The surface this binder covers is a patch of strands with neighbouring loops and helices, where hydrophobic side chains lie among polar and charged ones. It belongs to an L,D-TPase catalytic domain-containing protein from Candidatus Peregrinibacteria.

Target sequence: MSISVPTSIRQDFQDWRPQRGDIFYVDTQVNRGFLIHESGDFTSFPLATGQRRFVSYIGLYYNAATPVGTWTVKSIHTQGDRVTYGKRGTFLRLYRDGEEWSHYGIHEHLYGNEMLASDQRYRSMGCIIVSREILDTLMATYELNGEELQVVTSYGLDDTLFAARDQEEEEHDVVASSV

Starting 64-residue minibinder: MKKLTKEELKELAKAFGLEDGSEKSEQMLKLLVFIIQFANVTVEEFIEKMKKSETFQKNVKKFL

Predicted complex (target, then binder):
């Protein structure tokens, strides 16, 4: 009798080893992350992204959906808010197109387990929230790649009308939950 | 970004058991297209290589 493997246990992630050239791909339509080797091998895991609605947060009114795009993590910071960014405060900052500083980042959360267990995982105010184990792996990947981590965010394959509208709106109104 | 032909998409879906039209199969097919474009390889090269990778095939099954 074979035992069914739950989605959360499908993390053969314990066997995943960072390699030079790895890329982090985030599909915000289903809120799953993928780490991908240049070989094509990959691993996947749930994550949380921004709420896909307008929110009022830190004195700003903006659409909290995590933007689609091409990014590089080029710096790591320690944030003071240890609820939002987790007990370590670790924040991996996203730079749009590898150059432009942004308010968006990748981090854990004090209540991350509950967020990652939620239905659709649209739970942040814009940033990408991952488990500690994933964050540590992303940091190792960053270090292995010369203090850079390549990140791609997308909304799905064939929802072009909604993805195009979300992408255009979010690109002109860049507001994040970070800092 | 190079687009795969309809025949190439069908071949890719057949090779990895993604033909059932389910949401999960379509999302996996999207990921595979992304990987092929990122690696800048042909669909034939990708299928030949990844059919030899037990890790890759296990991870596809786990996603589905």
């Amino acid at each position: 009798m074979s035992i069914s493997v739950p989605t959360s246990i499908r993390q053969d992630f314990q066997d995943w080893r960072p390699q030079r050239g790895d890329i982090f791909y985030v599909d915000t339509q289903v809120n799953r992350g993928f780490l991908i080797h240049e070989s094509g091998d990959f691993t996947s895991f749930p994550l949380a992204t921004g709420q896909r609605r307008f929110v009022s947060y830190i004195g700003l009114y903006y659409n909290a959906a995590t933007p689609v795009g091409t990014w590089t993590v080029k710096s790591i910071h320690t944030q003071g808010d240890r609820v939002t960014y987790g007990k370590r405060g670790t924040f991996l900052r996203l730079y749009r197109d590898g150059e432009e500083w942004s308010h968006y980042g990748i981090h854990e959360h004090l209540y991350g387990n509950e967020m990652l267990a939620s239905d659709q995982r649209y739970r942040s105010m814009g940033c990408i929230i991952v488990s500690r184990e994933i964050l540590d792996t992303l940091m190792a990947t960053y270090e292995l790649n010369g203090e850079e981590l390549q990140v791609v965010t997308s909304y799905g394959l064939d929802d072009t009308l909604f993805a195009a509208r979300d992408q255009e709106e979010e690109e002109h109104d860049v507001v994040a939950s970070s800092v | 970004m190079k687009k795969l032909t309809k025949e190439e998409l069908k071949e890719l879906a057949k090779a990895f058991g993604l033909e059932d039209g389910s949401e999960k199969s379509e999302q996996m097919l999207k990921l595979l297209v992304f990987i092929i474009q990122f690696a800048n390889v042909t669909v034939e090269e990708f299928i030949e290589k990844m059919k030899k990778s037990e890790t890759f095939q296990k991870n596809v099954k786990k996603f589905l």

Every structure and effect here is computed from a model of the interface, not measured. Each mutant is compared with the parent, the best design so far, and all swaps are in the binder.

Q: The starting design has no reliable pose, and so no contacts to describe. What do L4F, E26K, Q27T and F38K do?

A: They bring a large predicted gain, and this mutant becomes the parent. Phe4 makes a backbone-to-backbone hydrogen bond with target Ala163. In helix 2, Thr27 packs on target Phe34 and Lys38 on target Ile23, while Lys26 finds no steady partner. No single swap can take the credit.

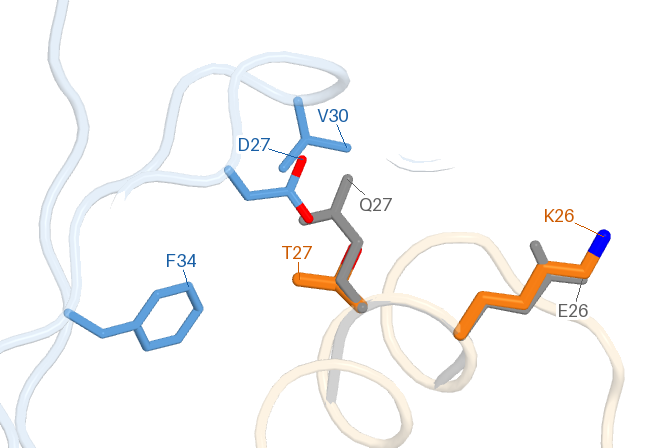
Q27T and E26K near target Asp27, Val30 and Phe34, with old side chains gray, new ones orange and target residues blue. Throughout, dashed lines are the polar contacts of just the one model drawn; some don't hold up in repeat predictions, and the text doesn't count them.

Q: Binder Phe4, in a loop, bonds to target Ala163 through its backbone. What follows from F4E?

A: Predicted affinity is much lower. Glu4 has no steady contact, and the pose shifts. Although the bond uses only backbone atoms, the side chain may help position the loop.

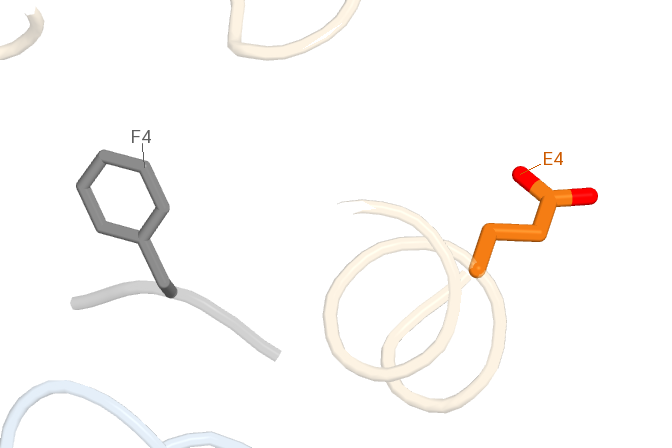
F4E, with no target residue close enough to be drawn.

Q: Besides Phe4's bond, binder Met50 (helix 3) rests on target Gly40, and Phe56 (helix 4) on Gly40 and Phe42. How does F4Y, M50F and F56D fare?

A: It suffers a large predicted loss, with no reliable pose. Putting a charge against target Phe42 is a plausible cause, though not an isolated one.

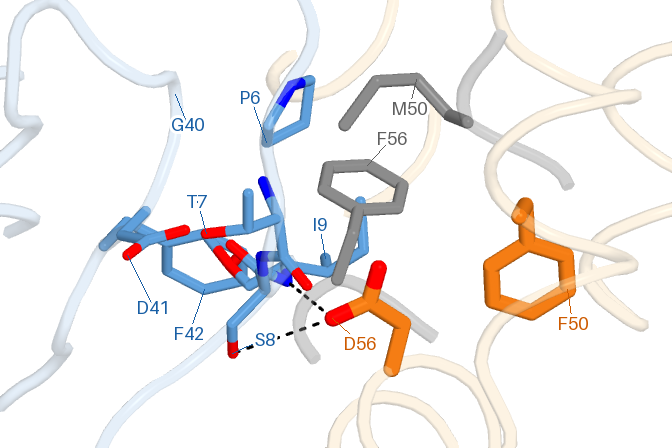
F56D and M50F near target Gly40, Asp41 and Phe42.

Q: Binder Thr55, in helix 4, packs against target Asp41. What comes of T55S?

A: Predicted affinity is higher, and the swap is kept. Ser55 hydrogen-bonds to Asp41, probably because shedding the methyl group frees the hydroxyl to face the carboxylate.

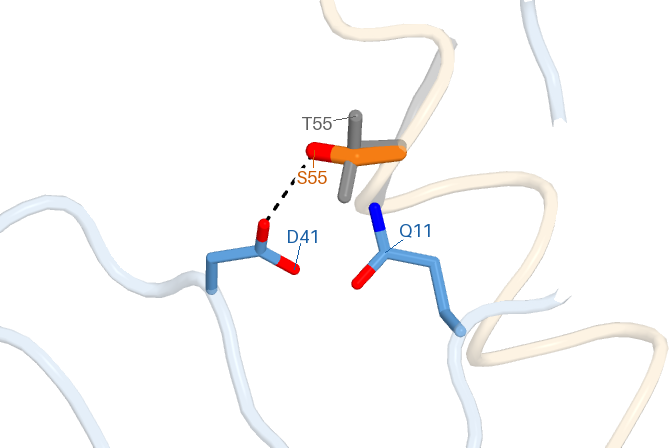
T55S near target Gln11 and Asp41.

Q: Binder Glu23 lies on target Val30 and Ile35 on Ile36, Lys49 grazes Ser39, and Phe56 covers Gly40 and Phe42. What about E23R, I35K, K49A and F56L?

A: The predicted loss is large, and the model cannot place the binder reliably. A charge beside target Ile36 and a missing ring over Phe42 could both weaken hydrophobic packing.

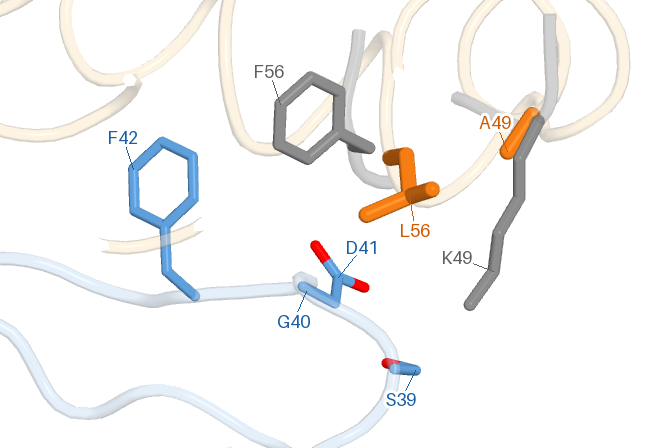
F56L and K49A, overlaid on the parent's pose, near target Ser39, Gly40, Asp41 and Phe42.

Q: Binder Thr5 brushes target Ala163, and Leu9 meets Phe162. Leu31 sits among target Tyr25, Phe34, Ile36 and Phe42, and Phe63 against Arg32, Phe34 and Ser44. What do T5S, L9R, L31F and F63Y do?

A: Predicted affinity falls sharply. The new residues keep the same partners, except that Tyr63 loses target Ser44, so the contacts explain little. Phe31 may be too bulky for its site.

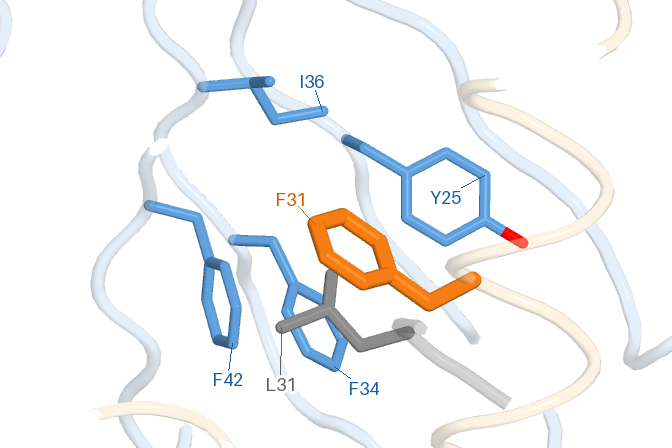
L31F among target Tyr25, Phe34, Ile36 and Phe42.

Q: Binder Lys30 forms a salt bridge with target Asp27, hydrogen-bonds to Gln29 and packs on Gly156 and Leu157. Val33 touches target Leu161, Met50 touches Gly40, and Lys62 contacts Gln11 and Asp12. What is the effect of K30N, V33K, M50N and K62Y?

A: This is a predicted loss. Asn30 bonds to target Tyr25 and the Gly156 backbone, Lys33 pairs with Asp158, and Tyr62 rests on Asp12. But the pose shifts, Asn50 has no steady contact, and the Lys30 salt bridge and the Phe4 and Ser55 bonds disappear. The new bonds apparently do not repay the old.

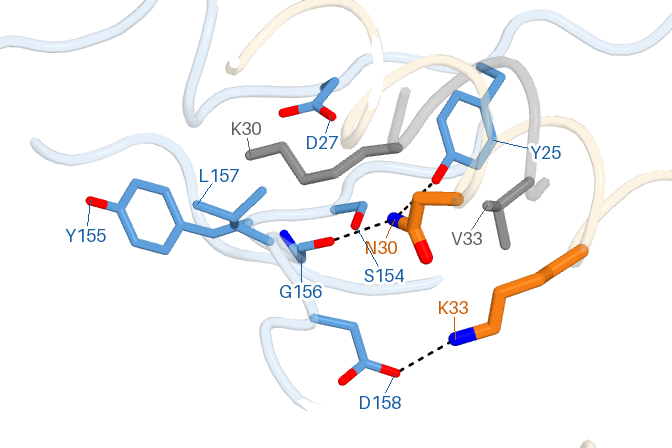
K30N and V33K near target Tyr25, Asp27, Gly156, Leu157 and Asp158.

Q: Binder Glu11, Glu45 and Lys58, in helices 1, 3 and 4, have no steady target contacts. What happens with E11K, E45Q and K58R?

A: The result is a predicted gain, and all three pass into the parent. Contacts do not explain it, since the new residues make no steady ones either. A more positive binder may suit this acidic target.

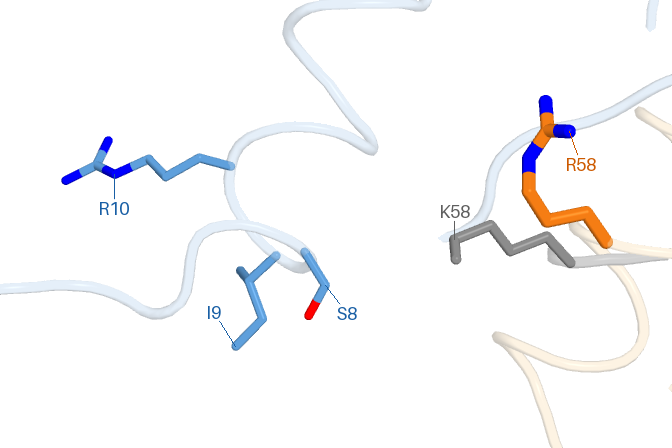
K58R near target Ser8, Ile9 and Arg10.

Q: Binder Glu23, in helix 2, packs on target Val30. What does E23P do?

A: Predicted affinity is lower. Pro23 hardly reaches Val30, and the pose shifts. Binder Thr27 gains a hydrogen bond to target Asp27, but the Lys30 salt bridge and Ser55 bond are lost. Proline, lacking a backbone NH, may disturb the helix.

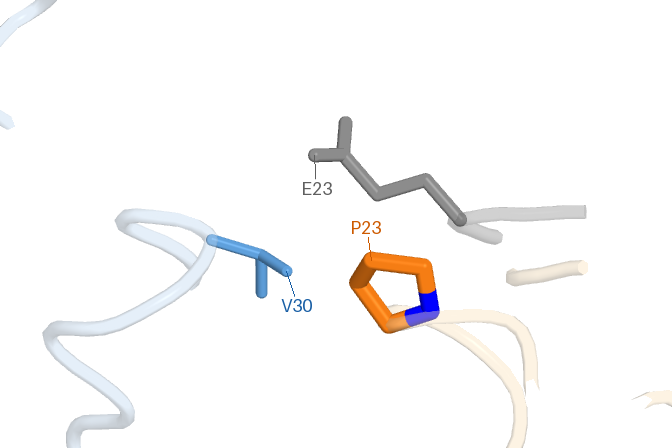
E23P beside target Val30.

Q: Binder Leu9 packs on target Phe162 and Lys38 on Ile23, while Ser55 bonds to Asp41 and Lys62 now forms a salt bridge with Asp12. How about L9V, K38E, S55E and K62Y?

A: A large predicted loss follows, and no dependable pose remains. Glu55 would probably repel target Asp41, and Tyr62 cannot form a salt bridge, but the blame cannot be divided.

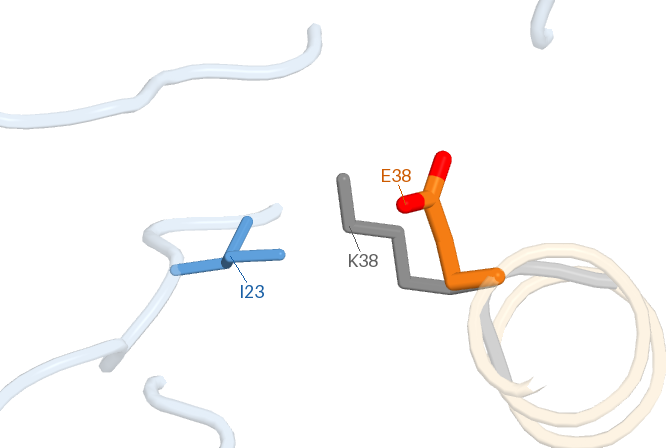
K38E, overlaid on the parent's pose, beside target Ile23.

Q: Binder Phe4 now only skims target Leu161 and Phe162. Glu23 lies on target Val30, Lys30 pairs with Asp27, and Phe56 covers Gly40, Asp41 and Phe42. What results from F4K, E23A, K30S and F56Y?

A: Predicted affinity declines. Ser30 bonds to target Tyr25 and the Gly156 backbone, and Tyr56 to the Gly40 backbone, while Lys4 and Ala23 make only glancing contact. The pose shifts, losing the Lys30 salt bridge, Met50's packing and the Lys49 and Ser55 hydrogen bonds, which together may outweigh the additions.

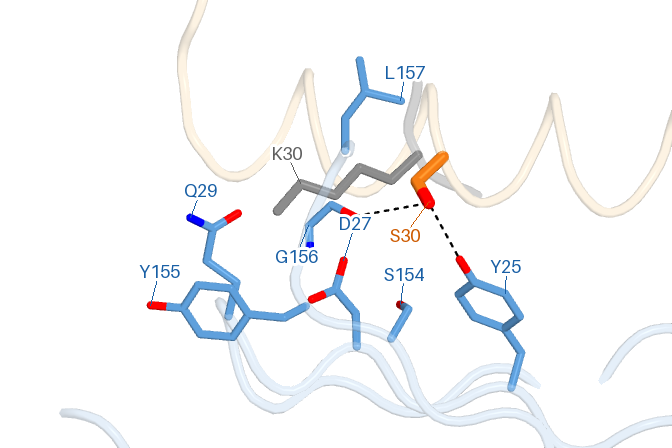
K30S near target Tyr25, Asp27, Gln29, Gly156 and Leu157.

Q: With binder Phe56 on target Gly40, Asp41 and Phe42, what does F56Y do alone?

A: The predicted loss is large, greater than in the previous mutant, so effects do not simply add. Tyr56 keeps those partners, yet the Lys30 salt bridge, Ser55 bond and Glu23 packing vanish as binder Thr27 moves onto target Asp27 and Val30. The extra hydroxyl may nudge the binder out of register.

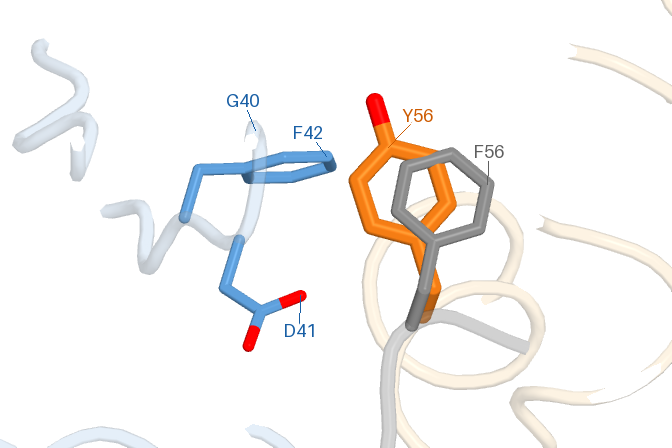
F56Y against target Gly40, Asp41 and Phe42.

Q: Binder Met50 rests on target Gly40. How does M50I compare?

A: Predicted affinity is far lower. Ile50 makes no steady contact, and the pose shifts. Glycine has no side chain to meet it halfway, so methionine's long, flexible reach probably matters.

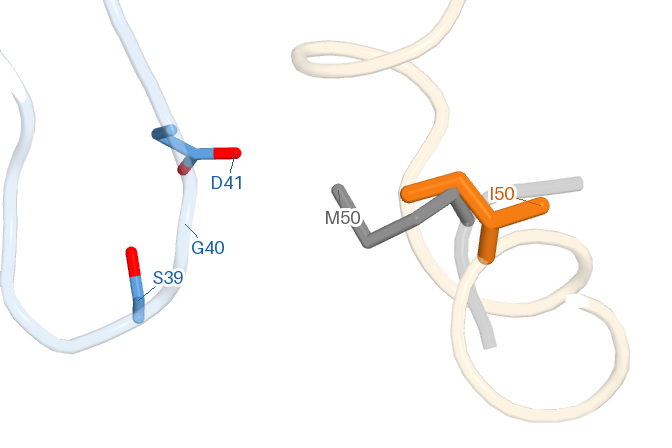
M50I near target Ser39, Gly40 and Asp41.

Q: Binder Phe34 nestles among target Ile23, Tyr25, Ile36 and Val152, while Lys30, Ser55 and Lys62 engage Asp27, Asp41 and Asp12 respectively. What do K30H, F34W, S55Y and K62Y bring?

A: They bring a large predicted loss. Trp34 keeps the same neighbours, His30 bonds to the target Leu157 backbone, Tyr55 packs on Trp16 and Asp41, and Tyr62 on Ile9. Binder Ser53 and Arg58 take up target Asp41 and Asp12, but both lysine salt bridges and the Ser55 and Asn59 bonds to Asp41 go. Rings seem poor substitutes at these polar positions.

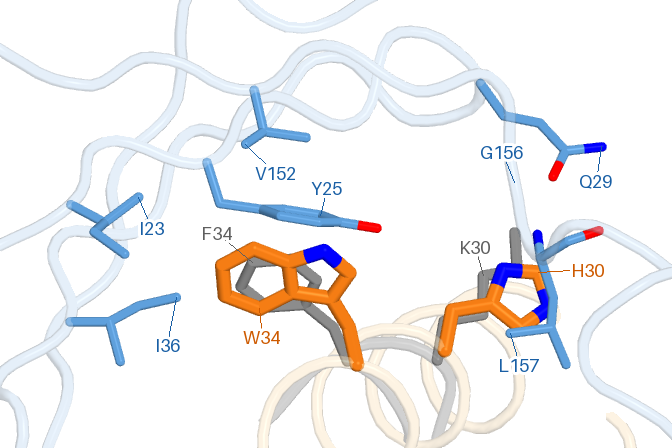
K30H and F34W near target Ile23, Tyr25, Gln29, Ile36, Val152 and Leu157.

Q: Binder Lys3 touches target Ala164, Val33 grazes Leu161, Phe34 fills its hydrophobic site, and Asn59 bonds to Asp41 and the Phe42 backbone. What about K3P, V33I, F34L and N59D?

A: Predicted affinity drops steeply, with no trustworthy pose. Leu34 may underfill the site, and Asp59 would set a negative charge against target Asp41.

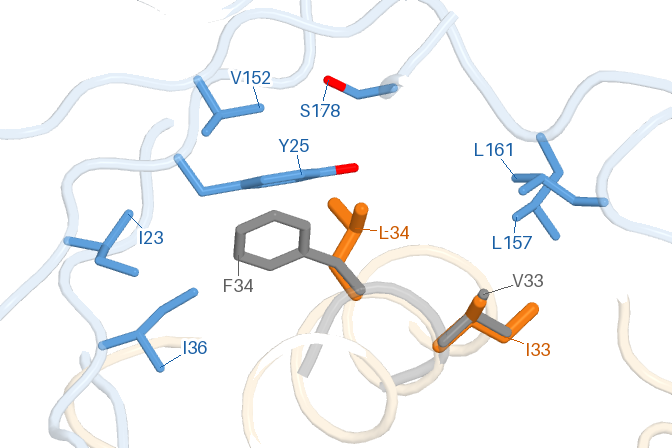
F34L and V33I, overlaid on the parent's pose, near target Ile23, Tyr25, Ile36, Val152 and Leu161.

Q: Binder Phe4 skims target Leu161 and Phe162, Leu31 and Phe34 share Tyr25 and Ile36, and Ser55 bonds to Asp41. What comes of F4K, L31R, F34W and S55T?

A: The model finds no reliable pose, and the predicted loss is large. Arg31 would bring a charge into the hydrophobic centre, and Thr55 undoes an earlier predicted gain.

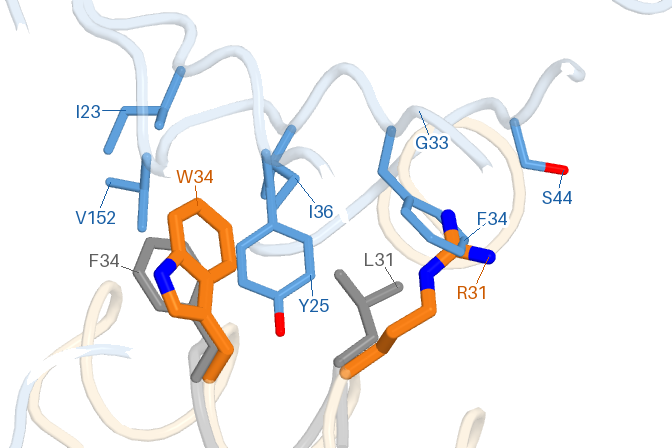
F34W and L31R, overlaid on the parent's pose, near target Ile23, Tyr25, Phe34, Ile36 and Val152.

The best design carries L4F, E11K, E26K, Q27T, F38K, E45Q, T55S and K58R. Its interface is confidently modelled, and its predicted affinity is far higher than the start's.

Final sequence: MKKFTKEELKKLAKAFGLEDGSEKSKTMLKLLVFIIQKANVTVEQFIEKMKKSESFQRNVKKFL

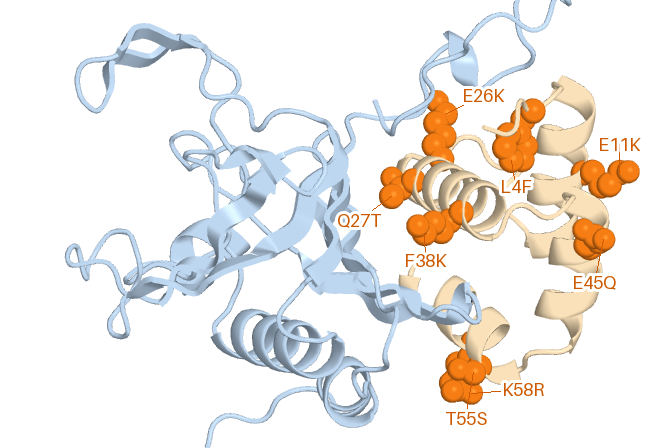
The final complex, with the target pale blue, the binder pale orange and side chains that differ from the start as orange spheres.

The predictions favor a hydrophobic centre in which binder Leu31, Phe34 and Ile35 cover target Ile23, Tyr25, Phe34, Ile36 and Val152, and binder Phe56 and Phe63 extend the cover over target Phe42 and Phe34. Around it they favor positive Lys30 and Lys62 facing target Asp27 and Asp12, small, neutral hydrogen-bond donors Ser55 and Asn59 at target Asp41, and flexible Met50 reaching target Gly40.

Single swaps argue against binder Glu4, Pro23, Ile50, Thr55 and Tyr56. Less certainly, combined swaps argue against charging or resizing the central hydrophobic residues, giving up the lysine salt bridges, or placing acidic side chains beside target Asp41.